Antibody substitutions against a DUF2789 domain-containing protein

The target is a DUF2789 domain-containing protein from Gammaproteobacteria: METFNHNLSNLFSQLGLNNSQSFIESFLCEHHLEQNETLTEASFWQPAQKRFLKESQEQDADWSEVIDQLDTLLRK

The starting antibody Fv, with its heavy chain (HC) and light chain (LC) each numbered sequentially: VH: QVQLVQSGAEVKKPGASVKVSCKAFGYTFTRNAIHWVRQAPGQGLEWVGWISTYKDKTNYAQKFQGRVTMTRDTSISTAYMELSRLRSDDTAVYYCARLIINSVDNVIWGQGTMVTVSS VL: DIQMTQSPSSVSASVGDRVTIACRASESIDNQLNWYQQRPGKAPQLLIYAASSLASGVPSRFSGSGSGTDFTLTINSLQPEDFATYYCQQLYDAPYTFGGGTKLEIK

Predicted starting complex, target first:
Amino acid sequence: METFNHNLSNLFSQLGLNNSQSFIESFLCEHHLEQNETLTEASFWQPAQKRFLKESQEQDADWSEVIDQLDTLLRK
Amino acid sequence: QVQLVQSGAEVKKPGASVKVSCKAFGYTFTRNAIHWVRQAPGQGLEWVGWISTYKDKTNYAQKFQGRVTMTRDTSISTAYMELSRLRSDDTAVYYCARLIINSVDNVIWGQGTMVTVSS
Amino acid sequence: DIQMTQSPSSVSASVGDRVTIACRASESIDNQLNWYQQRPGKAPQLLIYAASSLASGVPSRFSGSGSGTDFTLTINSLQPEDFATYYCQQLYDAPYTFGGGTKLEIK
């Protein structure tokens, strides 16, 4: 029962963003990653957010799964 | 250079509609949403809504639901805001802006379009 | 809706003065706050993003502070070109509301 702490809502909270479902949907509509863009280098992140995303993707398998989900959703 | 260039001033009668355009230069138009903000004479800034330029999805402030329509044409990198059933209190400068939801240094404002509604 | 309250609504100050403008959110917005300068007849321009980060090209006499609900814009050593109206905006949740503005008048 521990996996719910590594979900998209909790990722947004960790990033200092509103983590409601309606806000997450708005964020996913506002931002789009082109095929040649890297999620963790996108211009819509603050520097501390970029560091967290890069480090978490490299060092935490549970966060890496959620970050990959976010990446997929921003390309849809 | 990155900029947003808006259509010229409009004078309308109550009950009419106005459509303001906003053309993007110097960046990939579909990477960021366009927000619309208005300012009545002598008043503060009021958020109207935004359009996702990639997904063609919109979000309007409740005050404008049913009267505002935001669209875009990606082939000419242009966003539009249409406001219908105009009344005198719709008189304002209408701005388009590339605002980012997640506060970052990537904000560009258009020059504004004065819309005057008079009988 | 998140309401943004600015104070004061206007202030008169002399060149060289230090001016402080406050912005309060009705609920926590973390650091999701922009400050803008608007000169008469012009579009707003970004001064501060993420509550405290200086936008590119903005003079270092401008600074921002705060997090959560209480935020401050400070102008050190006021210059004649700083005559303008200043607005805060929250970027935390739609509608992305603005404060009512603070008009700065130079004596």

Every structure and outcome here is a computed prediction, and none has been measured.

Does LC D30->N give this binder better affinity for the target than the starting design has?

Prediction: Yes, better affinity. In CDR-L1, the aspartate rests against target G16, whereas the asparagine hydrogen-bonds to that residue's backbone. An amide can donate a hydrogen bond where a charged carboxylate cannot, which probably explains the gain. This variant becomes the incumbent, the design on which further substitutions are made.

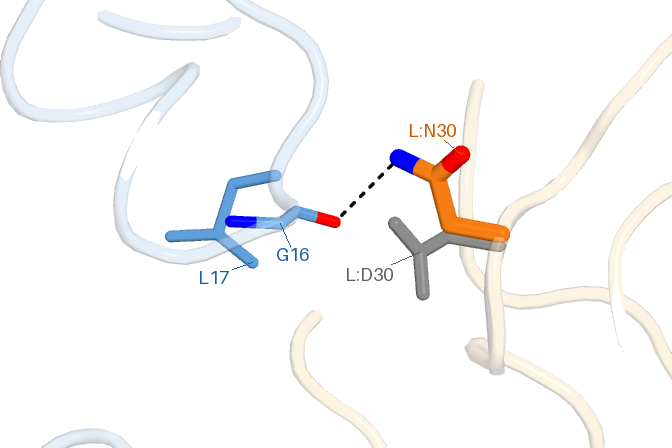
LC D30->N beside target G16 and L17, with the old side chain gray, the new one orange and target residues blue. Each close-up shows one of several predicted models, with close polar atoms joined by dashes; some don't hold up in repeat predictions, and the text doesn't count them.

What does HC I101->R + LC Q32->L + LC Y92->N do to binding?

Prediction: It weakens binding greatly. In the incumbent, HC I101 in CDR-H3 lies against target F23, S26 and E30, and LC Y92 in CDR-L3 covers target L17 and N18, while LC Q32 only grazes the target. The variant cannot be placed reliably. Replacing two largely nonpolar side chains with polar ones may cost packing, but no substitution can be singled out.

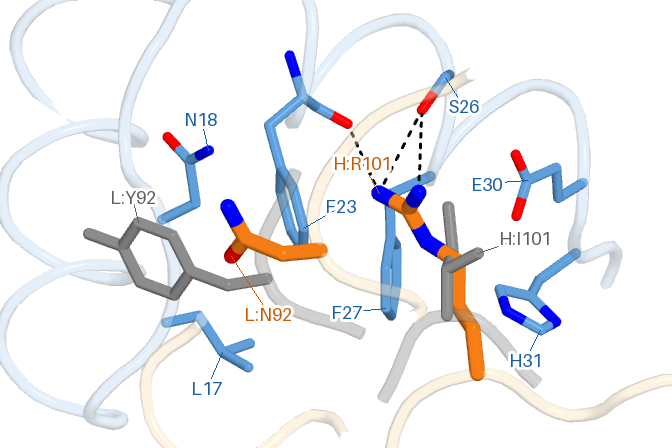
HC I101->R and LC Y92->N with target L17, N18, F23, S26 and E30.

Does the HC T30->H + LC Y92->H variant gain or lose affinity for the target?

Prediction: It loses much of its affinity. HC T30 in CDR-H1 only skims target H32 and E34, so suspicion falls more on the loss of LC Y92, whose ring may cover target L17 and N18 better than the smaller, more polar histidine. The modelled complex is too uncertain to confirm this.

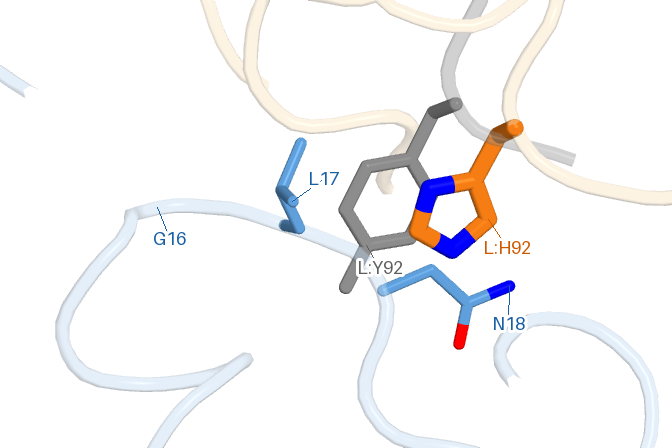
LC Y92->H with target G16, L17 and N18.

Does HC V104->Q give better affinity than the incumbent has?

Prediction: No, poorer affinity. The CDR-H3 valine sits against target Q46, while glutamine merely brushes target S43, W45 and Q46. The backbones of HC I101 and HC S103 lose their hydrogen bonds to target E30 and Q46, respectively. CDR-H1 gains hydrogen bonds to target E30, H32 and E34, but these apparently do not make up for a less well seated CDR-H3.

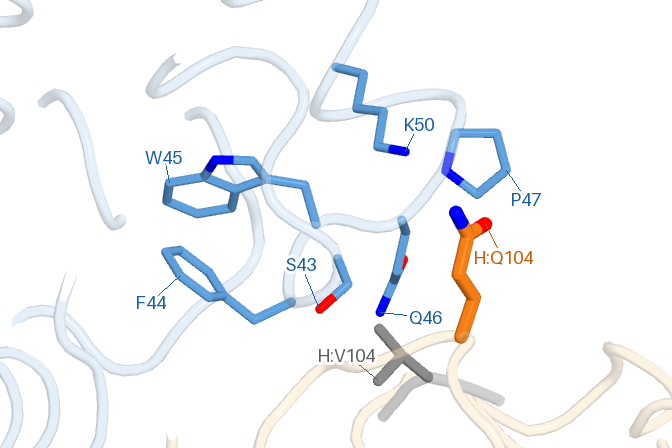
HC V104->Q with target S43, F44, W45 and Q46.

What does HC N32->T + HC I100->H + LC N31->Q do to binding?

Prediction: It weakens binding sharply. In the incumbent, HC I100 in CDR-H3 meets target H31 and F44, LC N31 hydrogen-bonds to target Q46, and HC N32 lightly touches target E30. No dependable arrangement emerges for the variant. The histidine ring may fit poorly, or the longer glutamine may misplace its amide.

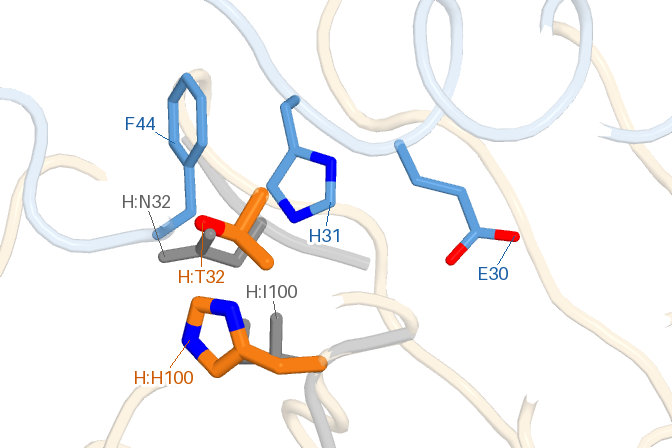
HC I100->H and HC N32->T with target E30, H31 and F44.

Does the HC T28->H + HC R31->L + HC Y54->Q variant gain or lose affinity?

Prediction: It loses affinity by a wide margin. HC R31 in CDR-H1 forms a salt bridge with target E37, HC Y54 in CDR-H2 leans on target H32, and HC T28 has no lasting contact. The new contacts are uncertain, but leucine cannot pair with a carboxylate, so the missing charge is a plausible contributor.

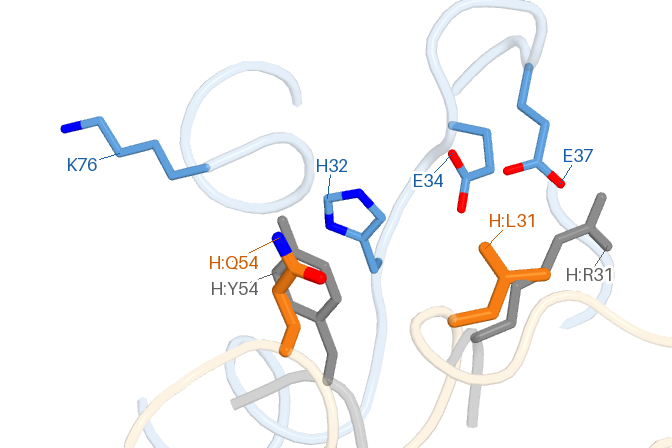
HC R31->L and HC Y54->Q with target H32, E34, E37 and K76.

Does HC V104->P improve on the incumbent's affinity?

Prediction: No, far poorer affinity. Replacing the valine that rests on target Q46 is enough to leave the antibody without a reliable placement. Proline restricts the backbone and removes its amide hydrogen, so it may distort CDR-H3.

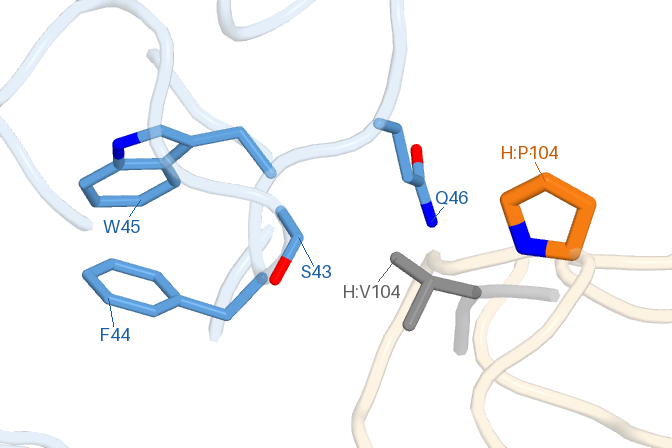
HC V104->P, laid onto the incumbent's pose, with target S43, F44, W45 and Q46.

What does HC T30->N + LC N31->Q do to binding?

Prediction: It weakens binding greatly. Neither new residue keeps a steady hold on the target. HC T30 has little contact to give up, but target Q46 loses both its hydrogen bond from LC N31 and its packing with HC V104. This suggests that the length of the LC amide matters, although that substitution is not tested alone.

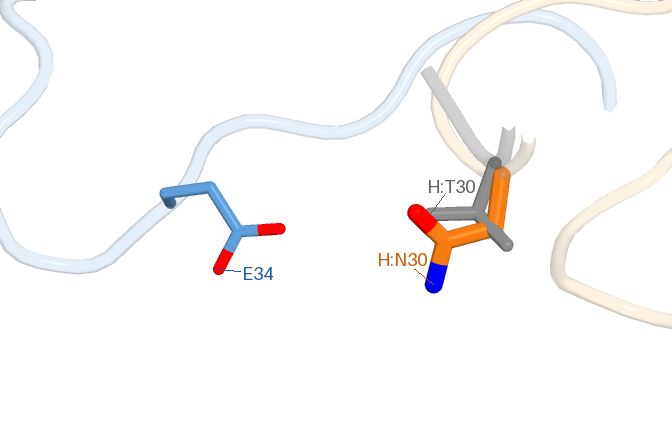
HC T30->N with target E34.

Does the HC I101->V + HC S103->L + HC V104->P variant gain or lose affinity?

Prediction: It loses a great deal of affinity. The shorter HC V101 still reaches target F23 and E30, but gives up target S26 and the backbone hydrogen bond to E30. HC L103 and HC P104 make only glancing contacts, and target Q46 loses its hydrogen bonds with HC position 103 and LC N31. New CDR-H1 hydrogen bonds to target E30, H31 and H32 do not compensate. The proline, damaging by itself, could account for much of the loss.

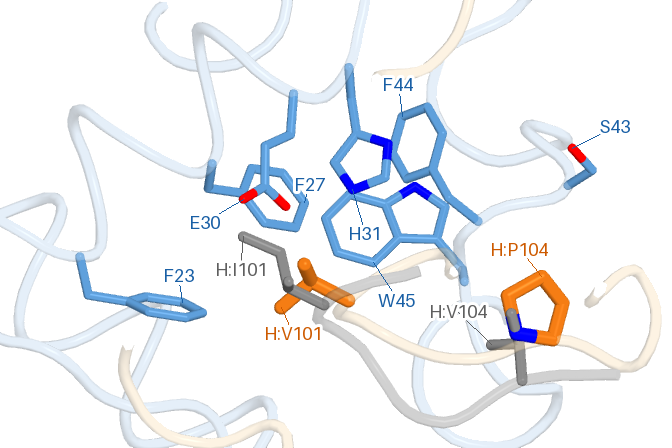
HC I101->V and HC V104->P with target F23, E30, S43, F44 and W45.

Does HC I100->H + HC I101->V + HC N102->M give better affinity than the incumbent has?

Prediction: No, much poorer affinity. HC N102 touches target L17 and hydrogen-bonds to target Q49 and the backbone of target F44, while the neighboring isoleucines supply packing. Methionine cannot reproduce those amide bonds. That may contribute, though the variant's position is unresolved and the substitutions' effects cannot be separated.

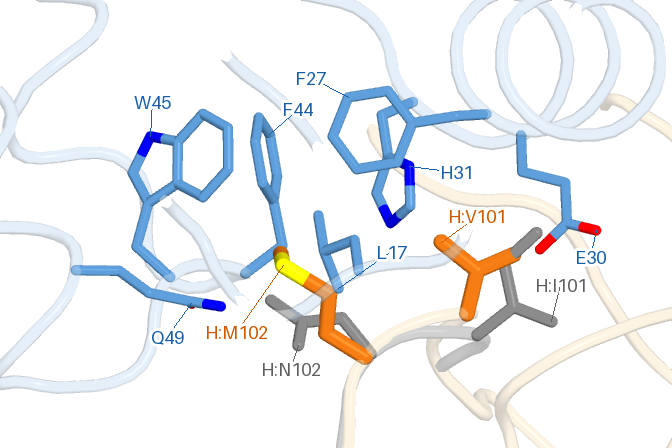
HC N102->M and HC I101->V with target L17, F27, E30, F44 and Q49.

What does HC T30->Y + HC R31->K + HC N32->K do to binding?

Prediction: It weakens binding severely. Of these CDR-H1 residues, only HC R31 engages the target firmly, at E37. Lysine keeps the charge but lacks arginine's broad hydrogen-bonding group, and the enlarged neighbors may crowd the loop. Without a trustworthy complex, both explanations remain tentative.

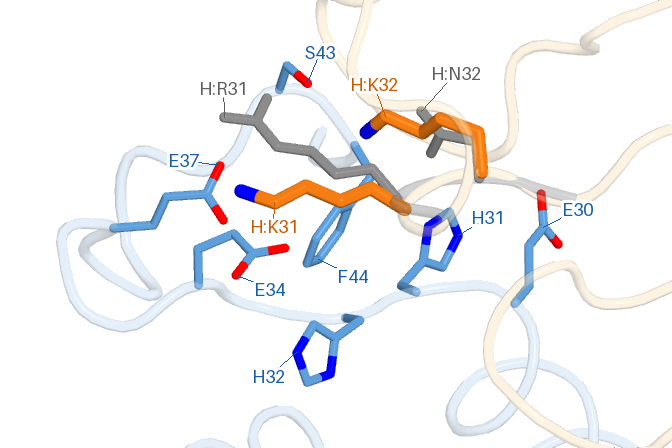
HC R31->K and HC N32->K, laid onto the incumbent's pose, with target E30, H32, E34 and E37.

Does the HC S52->T + HC I100->Y + LC Q32->W variant gain or lose affinity?

Prediction: It loses affinity heavily. HC S52 in CDR-H2 hydrogen-bonds to the backbone of target C29, HC I100 meets target H31 and F44, and LC Q32 lies loosely by target G16, L17, Q46 and Q49. Every replacement adds bulk, so crowding is a reasonable guess, but the new contacts cannot be established.

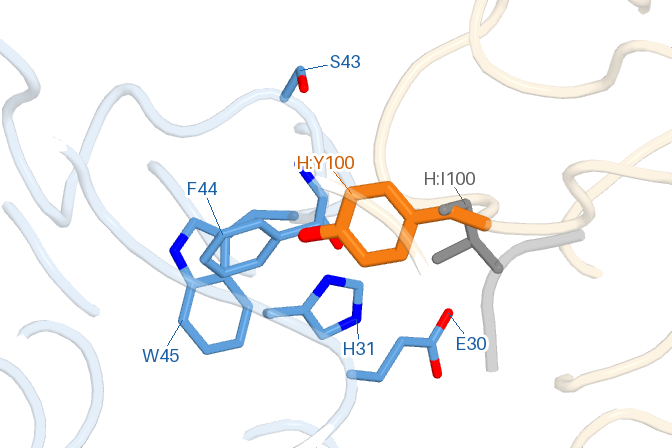
HC I100->Y, laid onto the incumbent's pose, with target E30, H31 and F44.

Does HC A33->Q + HC Y54->R improve on the incumbent's affinity?

Prediction: Yes, far better affinity. HC Q33 in CDR-H1 keeps alanine's contact with target E30 and adds a hydrogen bond to it through its own backbone. HC R54 lies against target H32, as the tyrosine does. Elsewhere, HC R31 gains a salt bridge to target E34 and LC N30 settles against target G16, while HC W50 loses its packing with target E30 and HC S52 its hold on target C29. Added positive charge may suit this acidic stretch of the target. Both substitutions pass into the new incumbent.

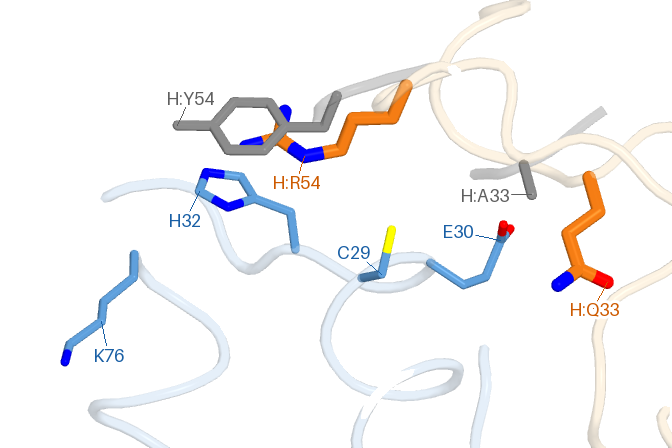
HC Y54->R and HC A33->Q with target C29, E30, H32 and K76.

What does HC K57->H do to binding?

Prediction: Nothing notable; binding holds steady. Lysine and histidine both rest on target C29 from CDR-H2, suggesting that this contact does not depend on lysine's charge. The incumbent keeps HC K57.

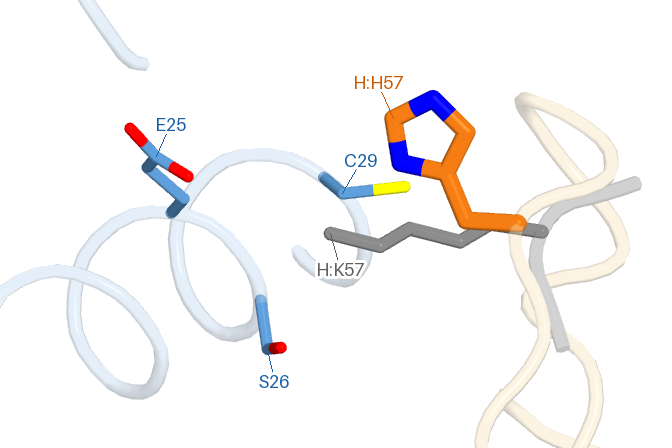
HC K57->H with target E25, S26 and C29.

Does the HC N32->H + HC S52->D variant gain or lose affinity?

Prediction: It loses much of its affinity. HC H32 gives up asparagine's faint contact with target E30, while HC D52 sits more firmly against target C29 than the serine does. These contacts do not explain so large a drop. Repulsion between the new aspartate and target E30 is one possibility.

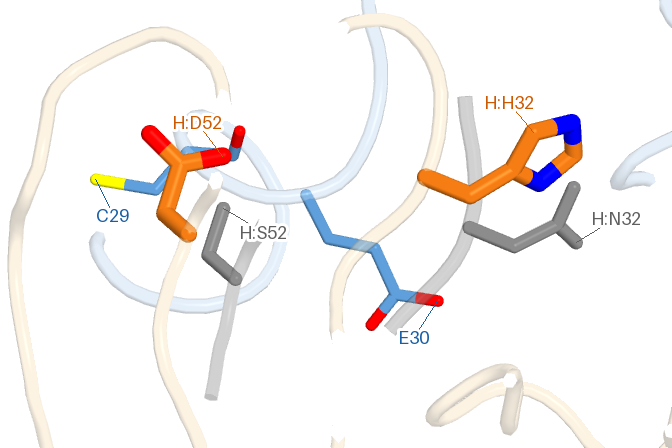
HC S52->D and HC N32->H with target C29 and E30.

Does HC Q33->A give better affinity than the incumbent has?

Prediction: No, poorer affinity. Alanine still touches target E30, but the backbone hydrogen bond disappears, and HC S52 regaining its hold on target C29 does not offset the change. Because HC R54 stays in place, this reversal isolates a contribution from the glutamine, which the incumbent retains.

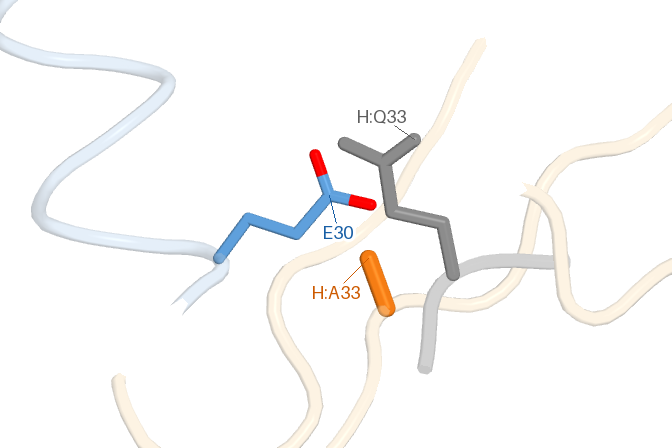
HC Q33->A with target E30.

What does HC Q33->N + HC W50->L + HC I100->S do to binding?

Prediction: It strengthens binding. HC N33 stays against target E30 and hydrogen-bonds to it by the side chain instead of the backbone. HC S100 trades isoleucine's packing against target H31 and F44 for another hydrogen bond to E30. In CDR-H2, HC L50 loses tryptophan's contact with target S26. Short hydrogen-bond donors around the carboxylate seem to outweigh the lost packing, though the credit belongs to the set. This variant becomes the incumbent.

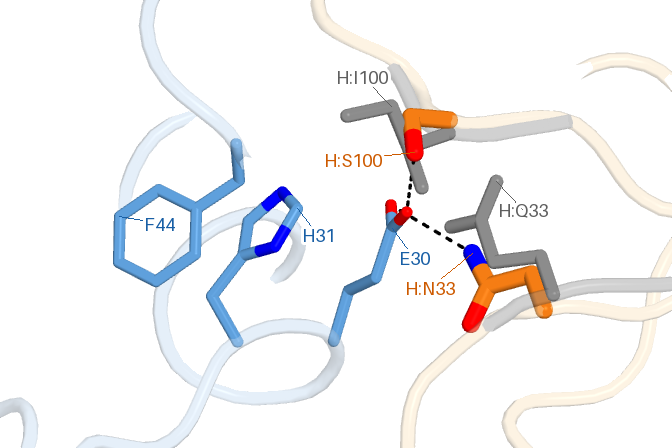
HC Q33->N and HC I100->S with target E30, H31 and F44.

The best design overall carries HC A33->N + HC W50->L + HC Y54->R + HC I100->S + LC D30->N. Its interface is modelled with confidence, and it is predicted to bind far better than the starting design.

Its sequence is: VH: QVQLVQSGAEVKKPGASVKVSCKAFGYTFTRNNIHWVRQAPGQGLEWVGLISTRKDKTNYAQKFQGRVTMTRDTSISTAYMELSRLRSDDTAVYYCARLSINSVDNVIWGQGTMVTVSS VL: DIQMTQSPSSVSASVGDRVTIACRASESINNQLNWYQQRPGKAPQLLIYAASSLASGVPSRFSGSGSGTDFTLTINSLQPEDFATYYCQQLYDAPYTFGGGTKLEIK

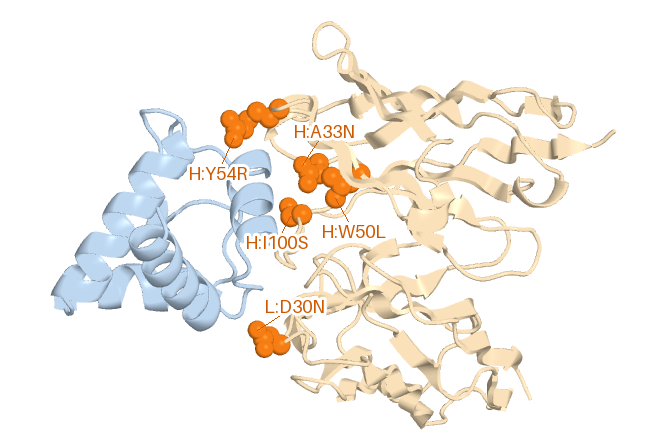
The final complex, with the target pale blue, the binder pale orange and side chains that differ from the start as orange spheres.

Against this target, the predictions favor hydrogen-bond donors and positive charge along the acidic stretch from target E30 to E37. That means short polar side chains at HC 33 and HC 100 for target E30, arginine at HC 31 for target E34 and E37, and arginine at HC 54 beside target H32. Nonpolar packing comes from HC I101 on target F23, S26 and F27, HC V104 on target Q46, and LC Y92 on target L17 and N18. Asparagine suits LC 30 for the backbone of target G16, LC 31 for target Q46, and HC 102 for target F44, Q46 and Q49. HC 57 accepts lysine or histidine.

The predictions disfavor proline or glutamine at HC 104, alanine at HC 33 and aspartate at LC 30. Less certainly, since the evidence comes from combined substitutions, they also argue against rings at HC 100, an acid at HC 52, a longer amide at LC 31, and replacing HC R31, HC N32, HC I101, HC N102 or LC Y92.